User: The target is a GAF domain-containing protein from Alphaproteobacteria.

Target sequence: MAEPINALFSGSVQAAVPAEVLAEAEKAAIYESIDPFIQVFCDDEKLSAFALLDLVVGALDNAFESFFWTGFYRRIGAAELEVGPSQGTLGCSHIDFGRGVCGSVAATGLTRIVDDVHSEPNHIACDSASASEIVVPVFVGGRVAAVLDIDSTLPAAFSETDKAALEQICAYIGAALERRDLTGVIAFEDRS

Starting nanobody binder, numbered sequentially like the target: QVQLQESGGGLVQAGGSLRLSCAASGRDFMFHPIGWFRQAPGKEREFVTAISPNGDPSNYADSVKGRFTISRDNAKNTAYLQMNSLKPEDTAVYYCAGRKGVPSSDPEKYRYWGQGTQVTVSS

Co-folded model of the target and the binder:
Amino acid sequence: MAEPINALFSGSVQAAVPAEVLAEAEKAAIYESIDPFIQVFCDDEKLSAFALLDLVVGALDNAFESFFWTGFYRRIGAAELEVGPSQGTLGCSHIDFGRGVCGSVAATGLTRIVDDVHSEPNHIACDSASASEIVVPVFVGGRVAAVLDIDSTLPAAFSETDKAALEQICAYIGAALERRDLTGVIAFEDRS
Amino acid sequence: QVQLQESGGGLVQAGGSLRLSCAASGRDFMFHPIGWFRQAPGKEREFVTAISPNGDPSNYADSVKGRFTISRDNAKNTAYLQMNSLKPEDTAVYYCAGRKGVPSSDPEKYRYWGQGTQVTVSS
């Protein structure tokens, strides 16, 4: 059954809640609260690879007011990423390895924390109100299969607490993807 | 993203019980802490209790401890407030609210609100 057109008059009301830079203990508590959901998604063999990624994006984006954009860029060939499941305004649909923060993480396999995207020389301005960013690789069989990209409108929103939690989450995802059919979602070789 | 709707309010005699429900639409309910707040006529909205996404209750307001119990059923996208041993002082409009982050007693931290359900406890 579809929601009423006038849900604002018959249902929930949204209040203004400003985003804020979180204390490290508060970040840790939030990651702890969503970790069991992420593990359940990763263990649910009935979830397709795409559905798994989509649910993880939902868990992360809905846990933090500071996350302006949360999404995966999926590897679709030897050296190219394409936007996958995401929440937020999308600017880039394709990113080459080595280009931008996402492309550099895909190429190196090393997490990047960018405190100020406007001072980042390799930053791609993909129609984003982003001020800071974290990008974390997802490995399948020792190869980068995707990157998790999270942007905030707050400067310096991401810390080593975020890196540690997100790297663990991406390790869970990588292991879960190894047990799934990746056709149409992840490709390591260019299409012939 | 999250839309909330309270139900289960009504008129009850002192010493009675009610169970309030907070039904949510959208797939993201299971990721949000849910708080219950109440507002009596002429008073500010006050915290009653909250529950984390994984079902761990937060603290309860002193005035309701031992009488009220919060729970949630993520499969049904619903949170509950069981209210026992009701007193006339519990008369208020009861609101459920949702937020990103951890449970909070501060109503200014909650983005999503239901429209409220009236609870009236007669002496």
């Amino acid at each position: 059954m579809a929601e009423p057109i006038n849900a604002l008059f018959s249902g929930s009301v949204q209040a203004a809640v400003p985003a804020e830079v979180l204390a490290e203990a508060e970040k840790a508590a939030i990651y702890e609260s969503i970790d069991p959901f992420i593990q359940v998604f990763c263990d649910d063999e009935k979830l397709s690879a795409f559905a798994l990624l989509d649910l993880v994006v939902g868990a992360l984006d809905n846990a933090f007011e500071s996350f302006f954009w949360t999404g995966f860029y999926r590897r679709i060939g030897a050296a190219e990423l394409e936007v996958g499941p995401s929440q937020g305004t999308l600017g880039c649909s394709h990113i080459d390895f080595g280009r931008g923060v996402c492309g550099s993480v895909a190429a190196t396999g090393l997490t990047r924390i960018v405190d100020d995207v406007h001072s980042e020389p390799n930053h791609i301005a993909c129609d984003s109100a982003s001020a800071s960013e974290i990008v974390v690789p997802v490995f399948v069989g020792g190869r980068v299969a995707a990157v998790l990209d999270i942007d905030s409108t707050l400067p310096a929103a991401f810390s080593e607490t975020d890196k540690a939690a997100l790297e663990q989450i991406c390790a869970y995802i990588g292991a879960a993807l190894e047990r799934r059919d990746l056709t149409g979602v992840i490709a390591f070789e260019d299409r012939s | 993203q999250v839309q909330l709707q309270e139900s289960g309010g009504g008129l009850v005699q002192a010493g009675g019980s009610l169970r309030l429900s907070c039904a949510a639409s959208g797939r993201d309910f299971m990721f949000h802490p849910i708080g219950w707040f109440r507002q009596a006529p002429g008073k500010e909205r006050e915290f009653v209790t909250a529950i984390s996404p994984n079902g761990d209750p937060s603290n309860y307001a002193d005035s309701v401890k031992g009488r009220f119990t919060i729970s949630r059923d993520n499969a049904k996208n619903t949170a509950y407030l069981q209210m026992n041993s009701l007193k006339p002082e519990d008369t208020a409009v009861y609101y459920c609210a949702g937020r990103k982050g951890v449970p909070s007693s501060d109503p200014e931290k909650y983005r999503y609100w239901g429209q409220g359900t009236q609870v009236t406890v007669s002496s």

Model: All structures and binding outcomes here are computed predictions, not measurements.

User: The first trial is Y110R in the binder's CDR3. What happens?

Model: Y110 only grazes the target's A15 and V17. The swap is predicted to impair binding severely, leaving no reliable pose. Such light contact doesn't explain the loss, though the tyrosine may support the loop's shape. The starting sequence remains the working design.

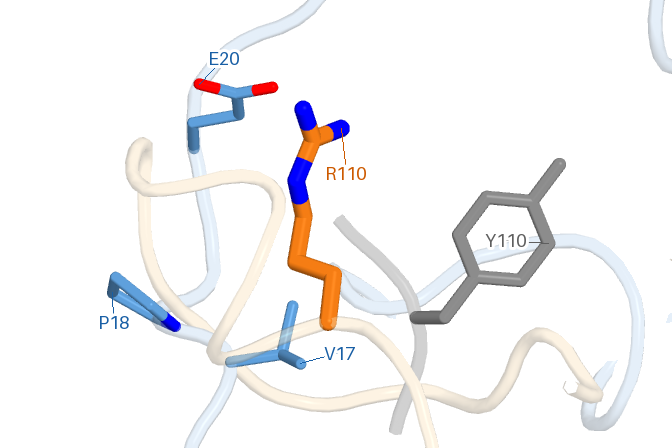
Y110R overlaid on the earlier pose near target V17, P18 and E20, with the old side chain gray, the new one orange and target residues blue. Here and below, any dashes link polar atoms that lie close in one sampled model; the discussion ignores those that don't recur across predictions.

User: What about D28E/R111H?

Model: In CDR1, D28 hydrogen-bonds to and rests against target N62. In CDR3, R111 pairs backbones with target A15, packs against V17, hydrogen-bonds to its backbone and forms a salt bridge with E65.

The pair ranks higher and becomes the working design. E28 keeps only the packing on N62, while H111 keeps the A15 and V17 contacts apart from the V17 hydrogen bond, and meets E65 through packing and a hydrogen bond. Binder H32 gains a bond to N62's backbone and binder N54 reaches target S33, although some packing elsewhere is lost. Neither swap can be credited alone.

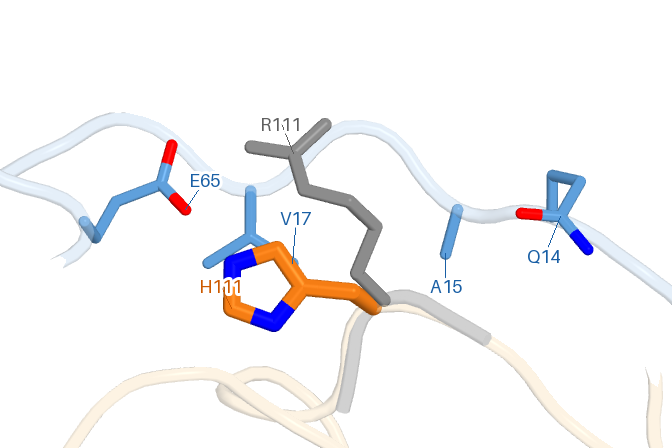
R111H beside target Q14, A15, V17 and E65.

User: How does G101H/Y110W fare?

Model: Binder G101 makes a backbone hydrogen bond with target A63, and Y110 lightly brushes A15 and V17. This variant ranks far lower, with no dependable pose. Histidine may crowd a turn that needs glycine, but tryptophan could equally be responsible.

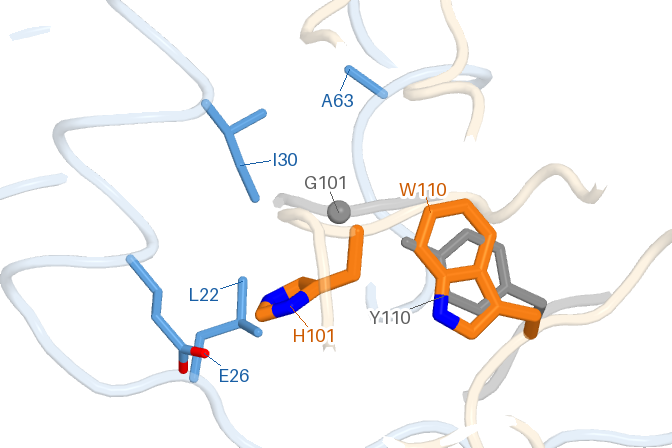
G101H/Y110W overlaid on the earlier pose near target L22, E26, I30 and A63.

User: And M30L/Y112R?

Model: M30 in CDR1 lies against target F37, while Y112 in CDR3 skims target V13 and Q14. Together the swaps are predicted to impair binding. L30 still meets F37, but R112 finds no stable partner. The pose shifts: binder F31 gains target I34, while binder H111 and Q115 lose their packing on target V17 and G11. Either swap could cause this.

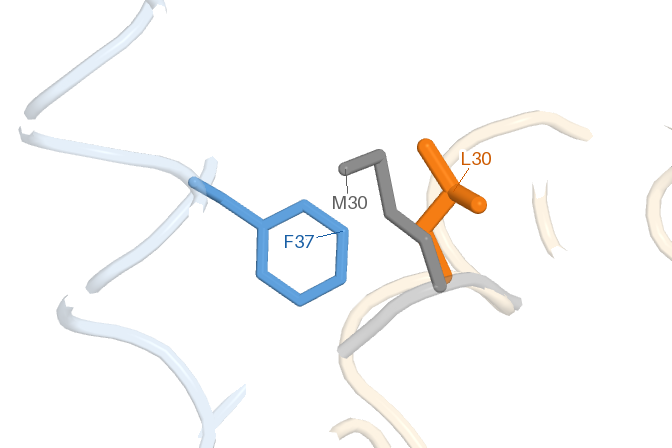
M30L at target F37, with the old binder overlaid on the new pose.

User: What does M30I/F31D do?

Model: Binder M30 touches target F37, and F31 nestles among target F37, F41, A59 and N62. Predicted binding is much weaker, and no trustworthy pose emerges. Putting a charged aspartate into that largely hydrophobic patch is a likely cost, though its effect isn't separated from the isoleucine's.

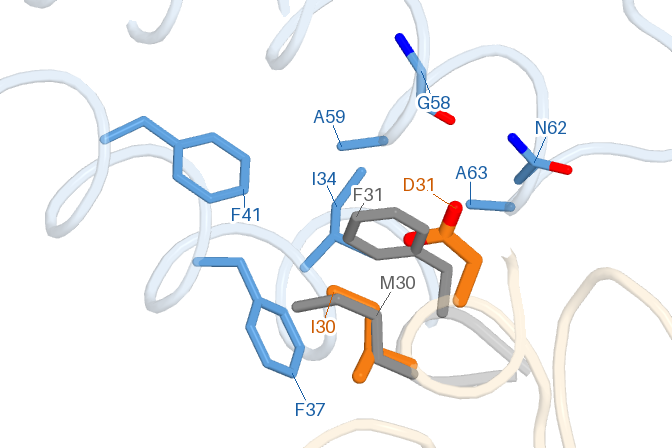
M30I/F31D overlaid on the earlier pose near target I34, F37, F41, G58, A59, N62 and A63.

User: What about M30Y alone?

Model: M30's partner is target F37. With tyrosine there, the design ranks lower. Y30 also packs against F37, so the contacts give no clear reason; flexible methionine may simply fit better than a rigid ring.

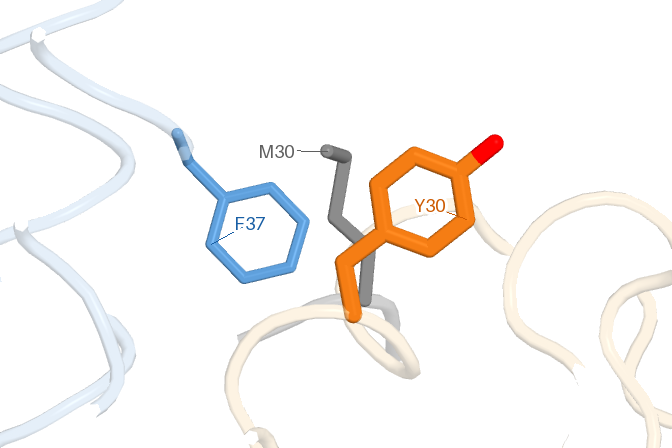
M30Y beside target F37.

User: How does E28S/F31Y compare?

Model: Binder E28 leans on target N62, and F31 contacts F37, F41, A59 and N62. This combination is predicted to impair binding. S28 still reaches N62, but Y31 loses F41. Binder N54 also leaves target S33, while Y112 settles against target Q14. The added hydroxyl may suit the hydrophobic patch poorly, although serine could contribute too.

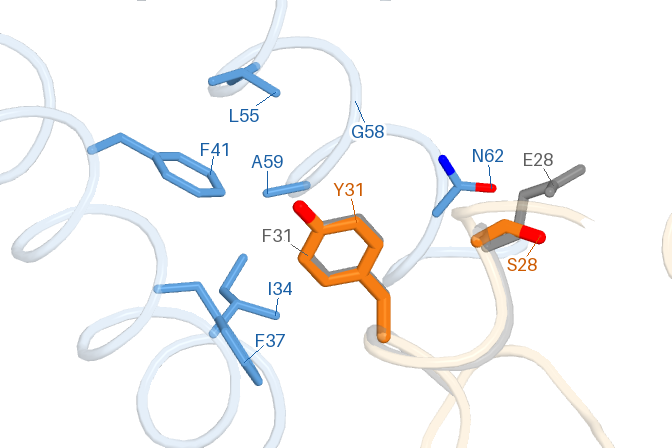
E28S/F31Y near target I34, F37, F41, L55, G58, A59 and N62.

User: And M30F?

Model: This again replaces the methionine resting on target F37, and it ranks lower. F30 hardly reaches F37. Since phenylalanine and tyrosine both fall short, the problem is probably the ring's shape more than a hydroxyl.

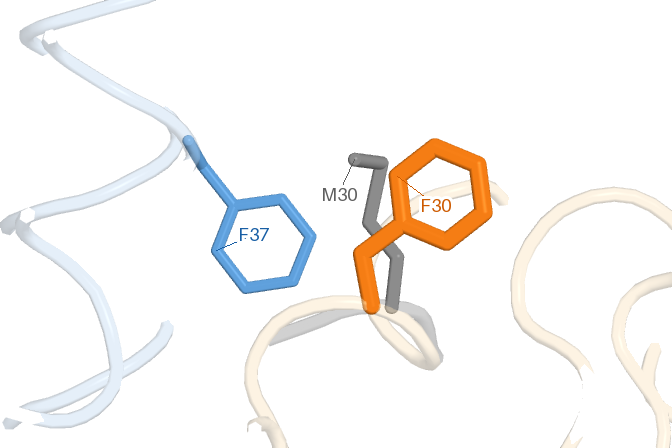
M30F beside target F37.

User: What happens with E28P?

Model: Binder E28 sits against target N62. Proline is predicted to impair binding. It retains that contact, but the binder's framework residue Q115 loses target G11. The cause is unclear, though proline might constrain CDR1 unfavorably.

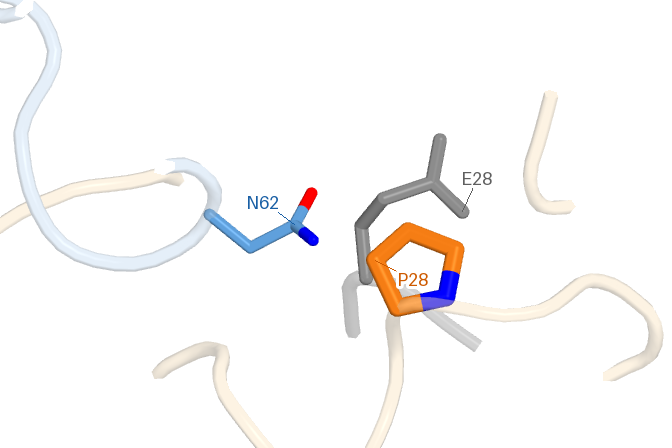
E28P beside target N62.

User: What about Y112T?

Model: Binder Y112 makes only glancing contact with target V13 and Q14. The threonine variant ranks lower, and T112 has no lasting contact with the target. Arginine had none either, so the aromatic ring may help this stretch lie along the target's N-terminal loop.

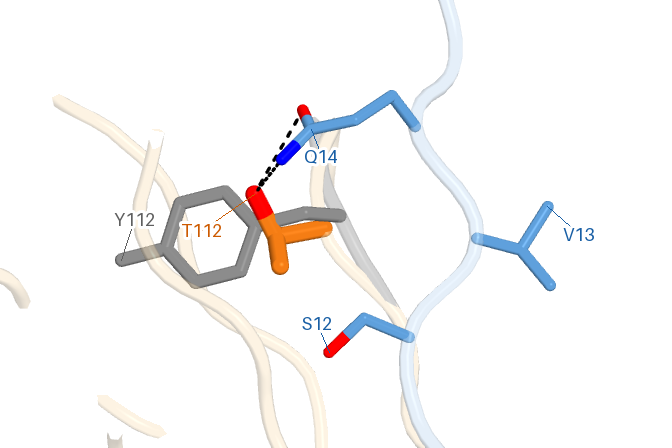
Y112T near target S12, V13 and Q14.

User: How does H32Q do?

Model: H32 in CDR1 hydrogen-bonds to the backbone of target N62. Glutamine is predicted to improve binding and joins the working design. Q32 makes the same bond, so the contacts don't explain the gain. Its more flexible side chain may offer better geometry.

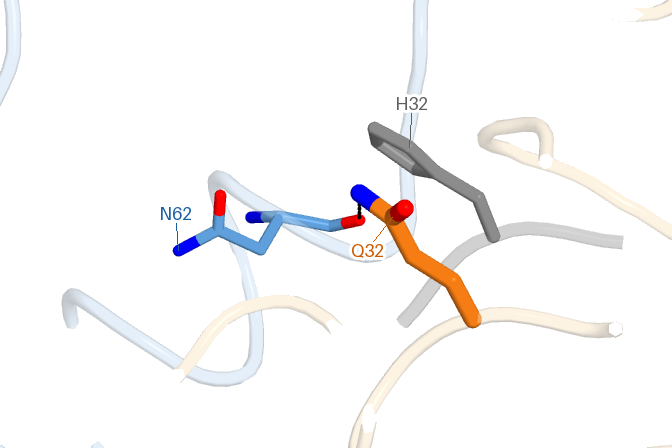
H32Q beside target N62.

User: And H111R?

Model: In the working design, H111 lies against target V17 and E65. Returning to arginine ranks higher, and the swap is kept. R111 packs against Q14 and V17, hydrogen-bonds to the backbones of A15 and V17, and restores the salt bridge with E65. Binder F31 and K100 also pick up target I34 and A63, respectively.

Arginine's reach and positive charge probably suit this site beside a glutamate. That suggests D28E drove the earlier paired gain, although it is never tried alone.

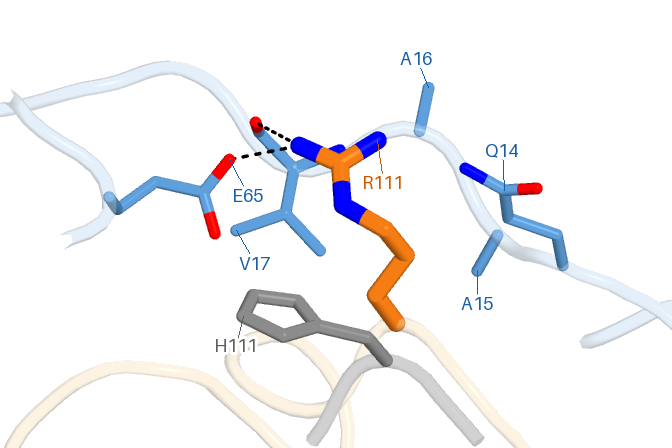
H111R among target Q14, A15, A16, V17 and E65.

User: What does M30Y do in this background?

Model: M30 still rests on target F37. As before, tyrosine is predicted to impair binding while keeping that contact. The preference for methionine therefore seems independent of the swaps at binder positions 32 and 111.

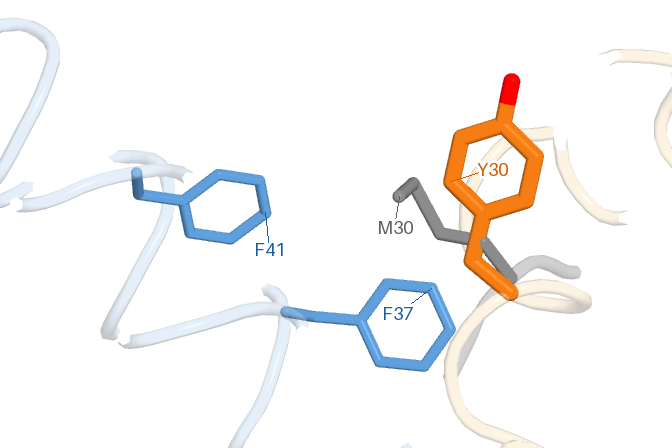
M30Y near target F37 and F41.

User: What about K100V?

Model: K100 in CDR3 stretches along target N62, A63, F64 and E65 and hydrogen-bonds to the backbone of D61. Valine ranks far lower and yields no reliable pose. A short, branched, uncharged side chain can presumably neither span this stretch nor supply the hydrogen bond.

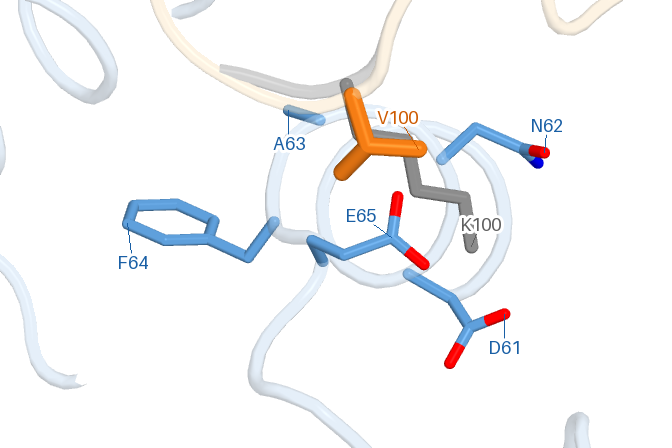
K100V overlaid on the earlier pose near target D61, N62, A63, F64 and E65.

User: And K100R?

Model: The lysine being replaced bonds to target D61's backbone and packs from N62 to E65. Predicted binding is essentially unchanged, so the working design keeps lysine. R100 preserves those contacts and adds a salt bridge with D61 and a hydrogen bond to N62, while binder Y110's backbone bonds to target Q14. Length and positive charge seem to be what counts, and the extra bonds bring no net gain.

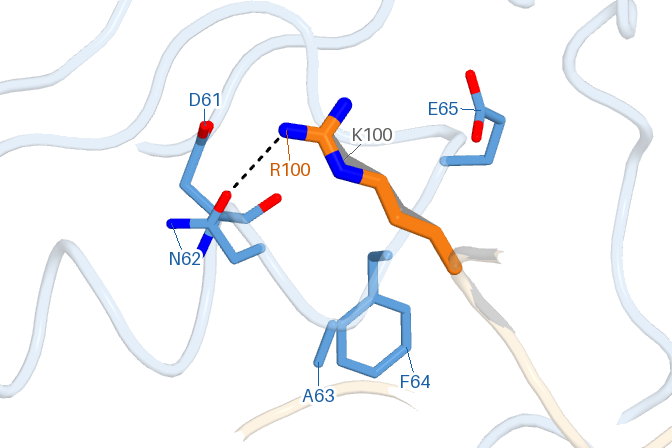
K100R beside target D61, N62, A63, F64 and E65.

User: How does K100H fare?

Model: It replaces the same lysine running along target D61 to E65. Histidine is predicted to impair binding sharply, with no credible pose. It is shorter and mostly neutral, so its ability to hydrogen-bond apparently cannot make up for lost reach and charge.

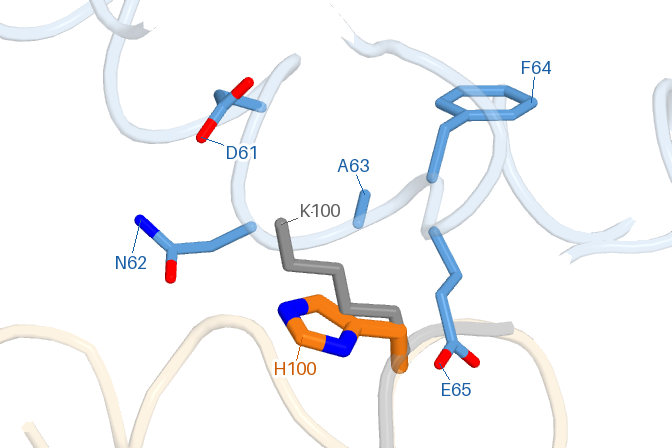
K100H overlaid on the earlier pose near target D61, N62, A63, F64 and E65.

User: Which design is best overall, and what does this target want?

Model: The best carries D28E/H32Q, with R111 back as it began. It ranks far higher than the start, and its predicted interface is moderately confident.

Final sequence: QVQLQESGGGLVQAGGSLRLSCAASGREFMFQPIGWFRQAPGKEREFVTAISPNGDPSNYADSVKGRFTISRDNAKNTAYLQMNSLKPEDTAVYYCAGRKGVPSSDPEKYRYWGQGTQVTVSS

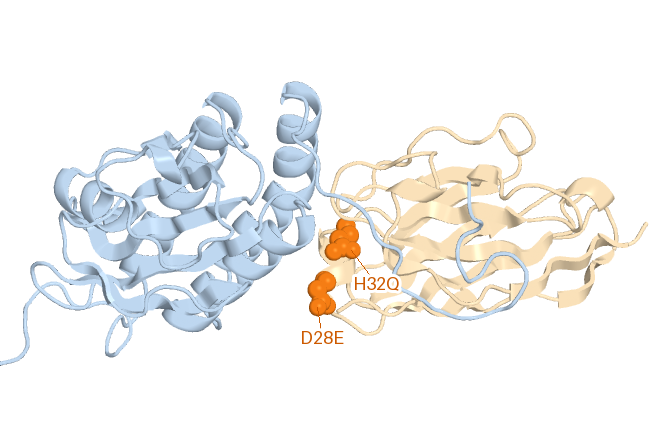
The final complex, with the target pale blue, the binder pale orange and side chains that differ from the start as orange spheres.

In CDR1, the predictions favor flexible methionine at binder position 30 against target F37, and phenylalanine at 31 in the patch formed by target I34, F37, F41, G58, A59 and N62. Glutamine at 32 and, less certainly, glutamate at 28 suit the target's N62.

In CDR3, they favor long, positive side chains near the target's acidic residues: lysine or arginine at 100 along D61 to E65, and arginine at 111 against E65. Binder K109 also pairs with target E20, though it goes untested. Backbone bonds from binder G101, R111 and W113 hold target A63, A15 and V13, respectively, and the tyrosines at 110 and 112 appear worth keeping despite their light contact.

The predictions argue against aromatic rings at binder position 30, proline at 28, valine or histidine at 100, arginine at 110 and threonine at 112. Polar replacements at 31 and added bulk at 101 also look unfavorable, although that evidence comes only from paired swaps.